# Shaping a nanobody against peptidyl-prolyl cis-trans isomerase C

An aromatic phenylalanine on a loop, flanked by a lysine, is the landmark of this site on peptidyl-prolyl cis-trans isomerase C. The binder is a nanobody (VHH). All structures and binding outcomes here come from prediction, not from measurement.

Target sequence: MANKVKASHILVDKHSQAEKIHDQVTKHNFSNLAKNFSTCPSRKKGGNLGEFGRGQMVKEFDKVVFAMEVGEISKPVKTKFGYHIIMRTK

Starting nanobody: EVQLQESGGGLVQAGGSLRLSCAASGSTFSSKDLGWYRQAPGKQREVVAVISDDGGTLYVDSVKGRFTISRDNAKNTVYLQMNSLKPEDTAVYYCNVGLLLGAVDGEWGKGTLVTVSS

This is the structural model for those sequences.
Amino acid sequence: MANKVKASHILVDKHSQAEKIHDQVTKHNFSNLAKNFSTCPSRKKGGNLGEFGRGQMVKEFDKVVFAMEVGEISKPVKTKFGYHIIMRTK
Amino acid sequence: EVQLQESGGGLVQAGGSLRLSCAASGSTFSSKDLGWYRQAPGKQREVVAVISDDGGTLYVDSVKGRFTISRDNAKNTVYLQMNSLKPEDTAVYYCNVGLLLGAVDGEWGKGTLVTVSS
Repeated sequence: MANKVKASHILVDKHSQAEKIHDQVTKHNFSNLAKNFSTCPSRKKGGNLGEFGRGQMVKEFDKVVFAMEVGEISKPVKTKFGYHIIMRTK
Repeated sequence: EVQLQESGGGLVQAGGSLRLSCAASGSTFSSKDLGWYRQAPGKQREVVAVISDDGGTLYVDSVKGRFTISRDNAKNTVYLQMNSLKPEDTAVYYCNVGLLLGAVDGEWGKGTLVTVSS
């Protein structure tokens, strides 16, 4: 059973922005969209958050990412930071 | 390996300001993402702000524009400048090593109490 995952994300302030990004995003352009649009410091690394375990991220992010398959890109996820598009990479 | 101690809390009237400090020991301070967290009475501890090792910042919506996290790697210190304080900011404030969207499991310090009177 996987105790840790790797993920990237794109964080934006508005739901409408997240929906537009979700409509355009692919595995291949994810990093570039993060660099151009994300409000998180991880944008400098294409949205890469590195490896983390259950319970380490904010609750709504944690719930979604640990249910994703490797290579999957999520629908917009609301947290207290804003709206996230998540890609699980391991 | 990293030990953190919070200070700077106190009683302040609504609209006032406080600056919290978090002093760290350990050779890896400059390579860590650090965060401020708070716990109001009867509520769960929540993230307030995070600062990455290269100085990038992230804030929860409820404090954007009012709070500023900063770091001074030469002094092994993280700060939280809190302006335009509201009664709902009343909590015990903690610093800890953090992932950008969360906190590392581990020990929490005593924190520093911030009370904002109306």

Residues are numbered sequentially along each chain, not by an antibody scheme. The landmark is the target's Phe81, which the starting binder meets with framework residues Val47 and Val60, Leu58 of CDR2 and Leu101 of CDR3. The binder's Glu46, Asp54 and Lys64 form salt bridges with the target's Lys80, Lys44 and Asp13, respectively.

Every change is made in the binder and judged against the working design, the best one so far, which is initially the starting nanobody.

## CDR2 and its partners in CDR3

How is predicted binding affected by D53S, at a CDR2 aspartate with no lasting hold on the target? Negatively. The serine design cannot be placed on the target with confidence. No lost contact explains this, though the aspartate may help shape the loop or supply a useful negative charge.

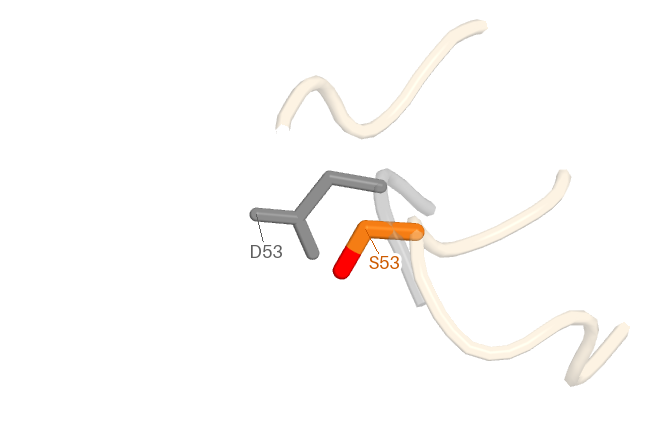
The D53S site, with the old side chain gray and the new one orange; target residues, blue in these close-ups, are too distant to appear here. Dashes in these pictures mark polar contacts in a single prediction; the description keeps to bonds found in a majority of the models.

The binder's Leu58 rests against the target's Cys40 and Phe81. Do the predictions make L58V a priority to build? No, expected binding falls, and no dependable complex emerges. Valine is also hydrophobic, but it is shorter and branches next to the backbone, so it probably cannot span the same gap.

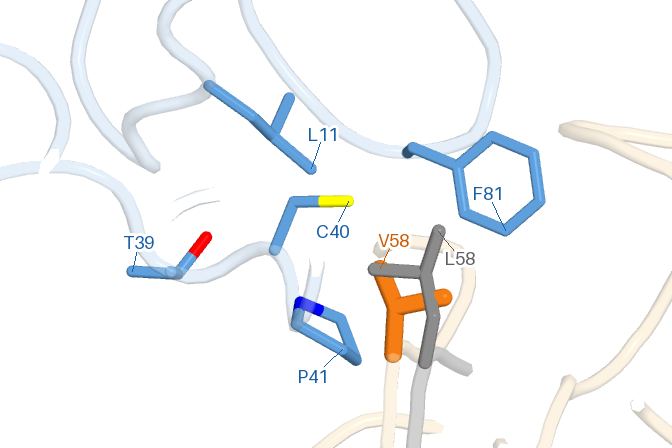
L58V beside the target's Leu11, Cys40, Pro41 and Phe81.

In CDR2, Ser52 grazes the target's Pro41 and Tyr59 grazes its Phe81, while Leu99 of CDR3 lies against its Gln56 and Met57. Is the modelled interaction likely to be reinforced by S52P/Y59R/L99A? No, it is likely undermined, and the binder's position becomes uncertain. Proline constrains the backbone, arginine adds charge and alanine removes nonpolar surface. Any of these could be responsible.

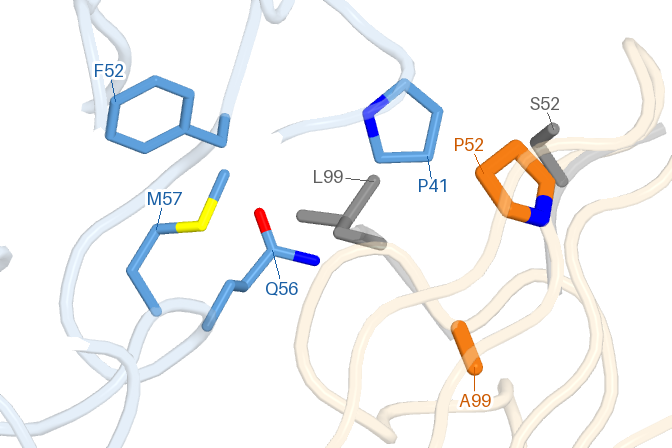
L99A and S52P near the target's Pro41, Phe52, Gln56 and Met57, with the variant laid onto the earlier design's pose.

Is D54E/Y59G/L101F a predicted improvement over the working design? It alters the salt bridge to the target's Lys44, the tyrosine at the edge of Phe81, and the leucine seated in a target pocket of His9, Met57, Phe61, Phe81 and His84. It is a step backward, with no reliable placement. Phenylalanine might crowd the pocket, but the longer acid and the flexible glycine are suspects too.

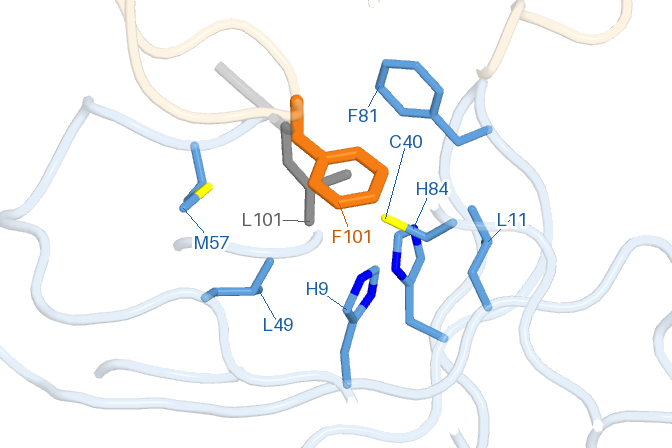
L101F among the target's His9, Leu49, Met57, Phe81 and His84.

The binder's Gly56 and Thr57 only skim the target's Pro41, and Leu99 leans on its Gln56 and Met57. What does G56D/T57I/L99F do to computed binding? It weakens it, leaving the complex poorly defined. All three positions gain bulk, so crowding is plausible, but their effects cannot be separated.

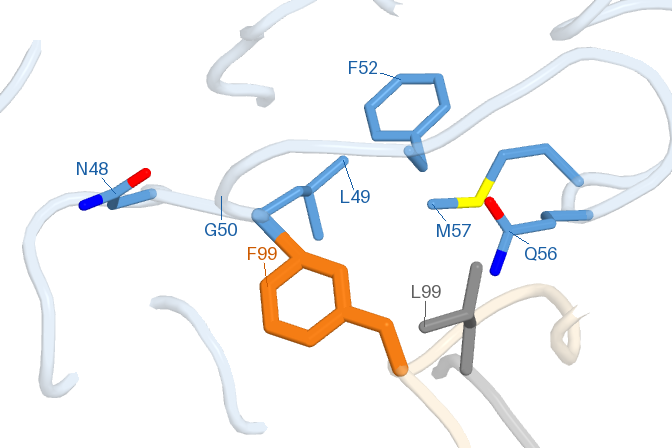
L99F near the target's Leu49, Phe52, Gln56 and Met57.

Should D54N be prioritized, given that the binder's Asp54 pairs with the target's Lys44? No, predicted binding drops, and the nanobody finds no convincing position. Asparagine has nearly the shape of aspartate without its charge, which suggests that the electrostatic attraction matters here.

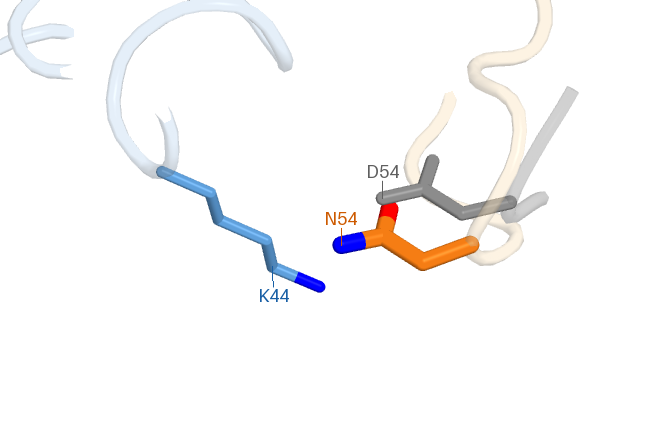
D54N and the target's Lys44.

Is S52V likely to strengthen the modelled interaction, at a serine that just brushes the target's Pro41? No, it likely weakens it, and no trustworthy arrangement is found. So faint a contact explains little. Valine, like the earlier proline, lacks a hydroxyl that may support CDR2. The starting nanobody remains the working design.

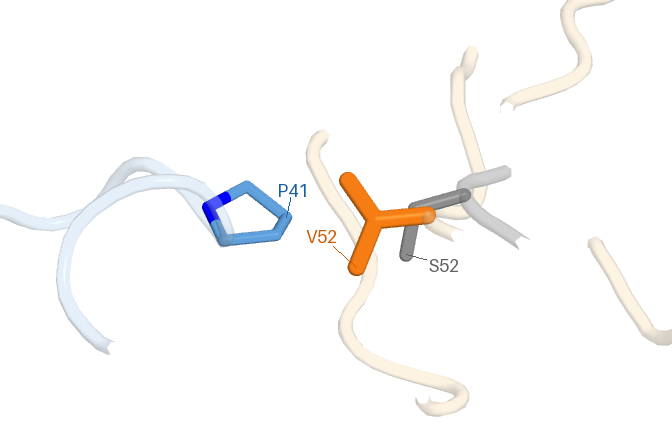
S52V next to the target's Pro41.

## Around the target's Pro41

Leu100 in CDR3 sits against the target's Cys40, Ser42 and Leu49. Is L100Y a computed improvement on the working design? Yes, it is. Tyrosine keeps those contacts and also reaches Pro41, while the binder's Asp54 nestles against the target's Lys44. Aromatic rings often lie well against proline, which may account for the gain. L100Y is carried forward.

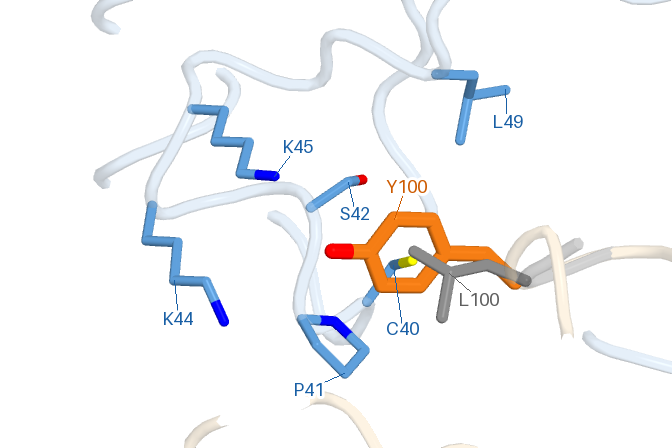
L100Y with the target's Cys40, Pro41, Ser42 and Leu49.

How does predicted binding respond to Y100D, which replaces the ring now covering the target's Cys40, Pro41, Ser42 and Leu49? Very negatively, and the complex can no longer be modelled with confidence. This patch accepts both leucine and tyrosine, so it seems to want a sizeable nonpolar surface. Aspartate offers little of that and is costly to shield from water.

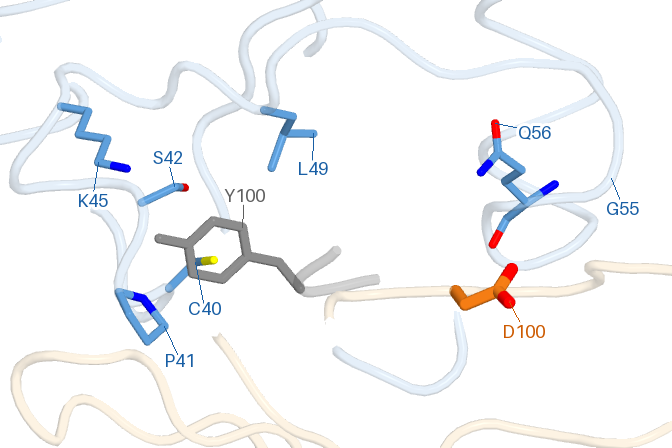
Y100D near the target's Cys40, Pro41, Ser42 and Leu49, with the variant superimposed on the earlier design's pose.

Does G56A deserve priority, at the binder glycine that skims the target's Pro41? No, expected binding falls sharply, and the binding mode is left unresolved. Only a methyl group is added, so there may be no room for a side chain, or CDR2 may need a backbone bend that glycine makes most easily. Either would fit the earlier design with aspartate here.

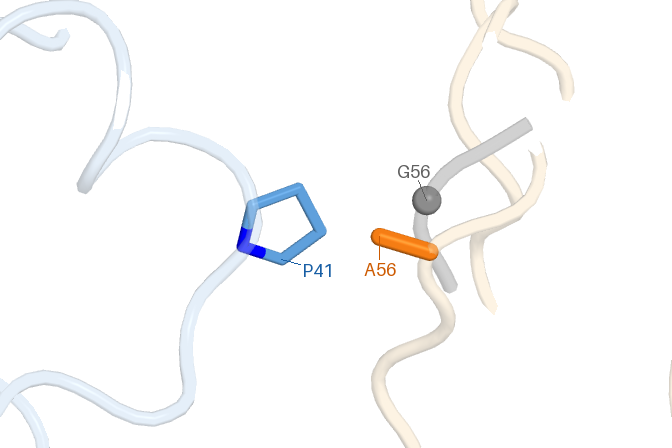
G56A beside the target's Pro41.

## CDR3 along the target's Gln56

The binder's Ala103 uses its backbone to hydrogen-bond with the target's Gln56. Is A103L likely to reinforce the computed interaction? Yes, it likely does. Leucine keeps the same hydrogen bonds and shows no new steady contact, so the contacts do not explain the gain, although a larger side chain might shelter those bonds from water. A103L joins L100Y in the working design.

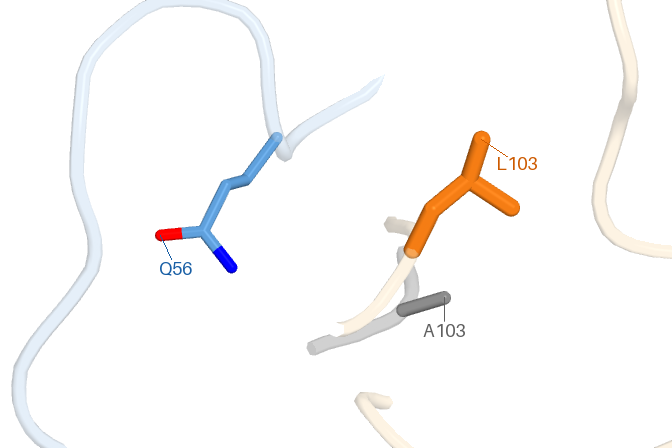
A103L and the target's Gln56.

Next along the binder, Val104 makes only glancing contact with the target's Gln56. Is V104G predicted to improve on the working design? No, it is a large step backward. Glycine has no steady contact with the target, Leu103 loses a hydrogen bond to Gln56, and the binder's Asp105 no longer rests on that residue. In this version of the loop, valine may hold its neighbors in place.

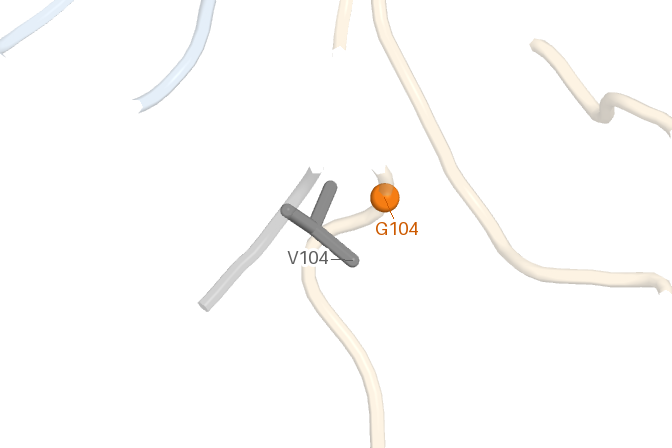
V104G, with the old binder laid onto the new pose and no target residue near enough to be drawn.

The binder's Gly98 has no regular target contact, Tyr100 covers the target's Cys40, Pro41, Ser42 and Leu49, and Val104 grazes its Gln56. How is modelled binding affected by G98T/Y100L/V104G? Very positively, and this becomes the working design.

Neither Thr98 nor Gly104 holds the target directly, and the restored Leu100 meets Pro41, Ser42 and Leu49. The binder's Leu58 gains contact with Cys40, and its Asp61 forms a salt bridge to the target's Lys78. Leu103 now lies against Gln56, though it loses a hydrogen bond there and Asp105 loosens its contact. Perhaps trading a glycine at one position for a glycine at another lets CDR3 settle differently. No single change can take the credit, and since V104G alone is harmful in the predictions, its effect evidently depends on its company.

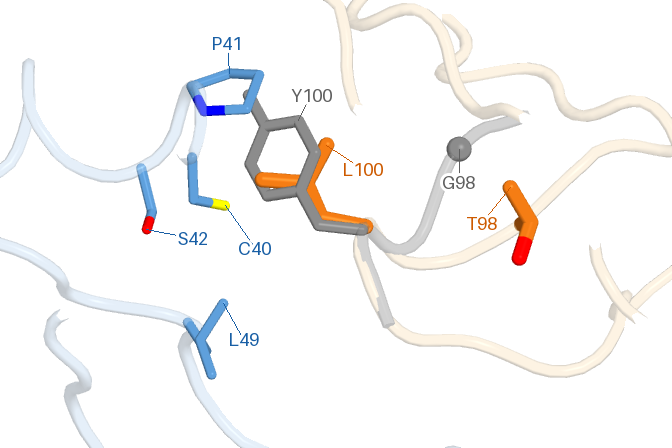
Y100L and G98T with the target's Cys40, Pro41, Ser42 and Leu49.

Should T28S/L103P/D105P be high on the list to make? Thr28 in CDR1 has no steady target contact, and Asp105 just brushes the target's Gln56. Leu103 shares a backbone hydrogen bond with Gln56 and lies along Gln56, Met57 and Val58. The predictions say no, as binding falls steeply.

Pro103 touches only Gln56 and loses the hydrogen bond, while Ser28 and Pro105 make no lasting contact. The binder's Ser52, Asp53 and Leu58 pick up the target's Pro41, Lys44 and Leu11, respectively, without making up the loss. Proline has no backbone NH to donate, making position 103 the leading suspect, though it is not changed alone here.

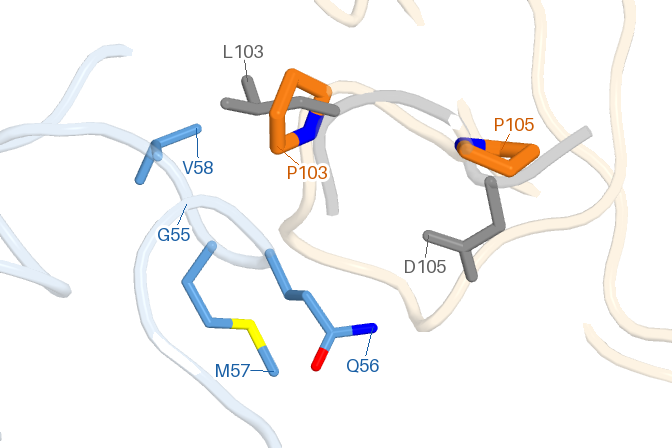
L103P and D105P beside the target's Gly55, Gln56, Met57 and Val58.

## The pocket and its rim

The binder's Leu101 now sits among the target's His9, Phe61, Phe81 and His84, with a backbone hydrogen bond to Val58. Is L101V likely to firm up the predicted interaction? No, it likely undermines it badly. Valine keeps the hydrogen bond and touches Met57 and Phe81, but loses His9, Phe61 and His84. Added contacts from the binder's Ser52, Leu58 and Leu100 do not compensate. Valine appears too short to fill the pocket.

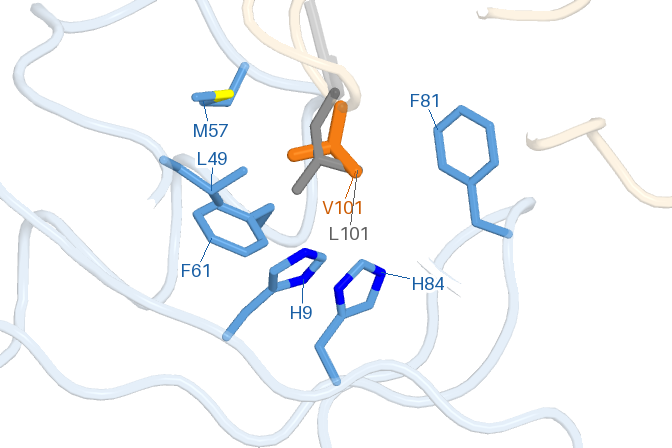
L101V among the target's His9, Met57, Phe61, Phe81 and His84.

Is G102A a modelled improvement over the working design, at a glycine that lightly touches the target's Gln56 and Met57? No, it is a major setback. Alanine touches the same residues just as lightly, while the binder's Leu99 loses contact with Gln56. The methyl group may distort the turn between Leu101 and Leu103, both of which hydrogen-bond to the target's backbone.

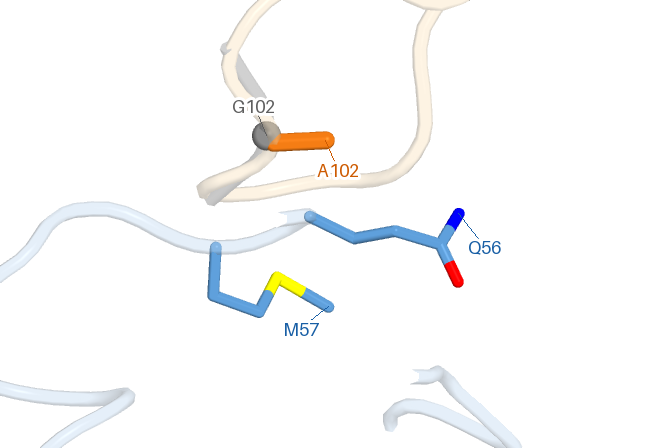
G102A next to the target's Gln56 and Met57.

The binder's Gly56 skims the target's Pro41, Leu58 rests on its Cys40 and Phe81, and Leu99 on its Gln56 and Met57. How does G56L/L58F/L99A affect expected binding? Very negatively, with no credible placement on the target. Losing Gly56 could be enough, judging by G56A, so this design says little about the other two changes individually.

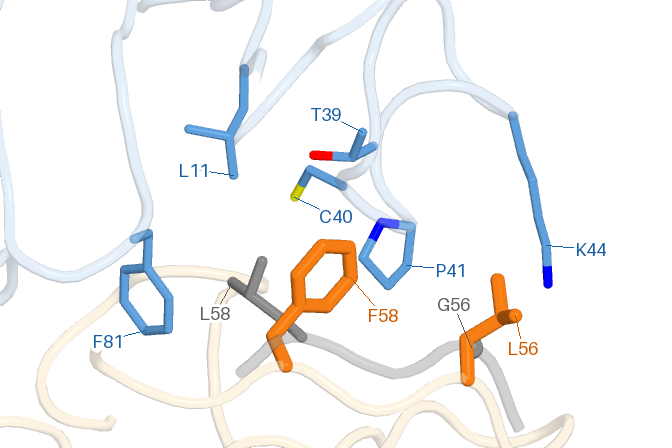
L58F and G56L near the target's Leu11, Cys40, Pro41 and Phe81.

Is L103G worth prioritizing, where leucine lies along the target's Gln56, Met57 and Val58 and hydrogen-bonds to the Gln56 backbone? No, computed binding drops a long way. Glycine retains the hydrogen bond but gives up the side-chain contacts. The bond alone therefore seems insufficient, and leucine probably both covers this surface and steadies the loop.

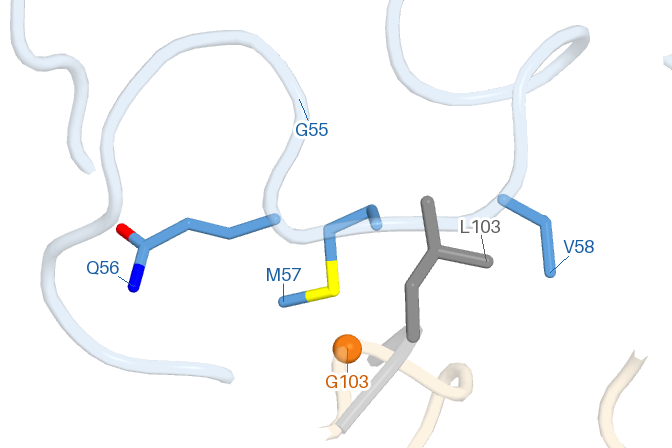
L103G beside the target's Gly55, Gln56, Met57 and Val58.

## The interface as a whole

The best design overall carries G98T/A103L/V104G relative to the start, with position 100 back at leucine. It is predicted to bind far better than the starting nanobody, and its interface is modelled with confidence.

Final nanobody: EVQLQESGGGLVQAGGSLRLSCAASGSTFSSKDLGWYRQAPGKQREVVAVISDDGGTLYVDSVKGRFTISRDNAKNTVYLQMNSLKPEDTAVYYCNVTLLLGLGDGEWGKGTLVTVSS

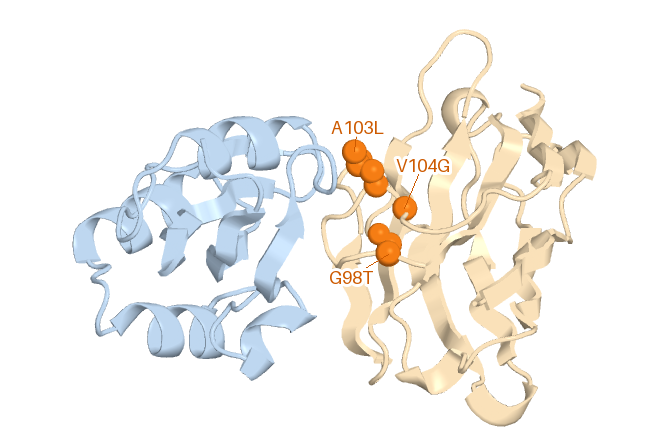
The final complex, with the target pale blue, the binder pale orange and the side chains that differ from the start as orange spheres.

The predictions favor a row of hydrophobic CDR3 side chains, anchored by backbone hydrogen bonds. Leu101 fills the target's pocket of His9, Phe61, Phe81 and His84 and bonds to Val58, while Leu103 bonds to Gln56 and covers the stretch through Val58. Position 100 suits leucine or tyrosine against the target's Pro41, Ser42 and Leu49. Leu99 rests on Gln56 and Met57, though it is only ever changed alongside other residues. Thr98 and Gly104 are favored as a set with Leu100.

In CDR2, the predictions favor Leu58 against the target's Cys40 and Phe81 and a negative charge at position 54 facing Lys44, with Ser52 and Asp53 retained. In the framework, Val47 and Val60 flank the target's Phe81, while Glu46, Asp61 and Lys64 pair with its Lys80, Lys78 and Asp13. These framework contacts are not tested by any change.

The models disfavor shortening the binder's leucines at 58, 101 or 103, putting aspartate at 100, neutralizing Asp54, and probably placing proline at 103. They also favor keeping Gly56 and Gly102, which hardly touch the target yet do not tolerate even an added methyl group.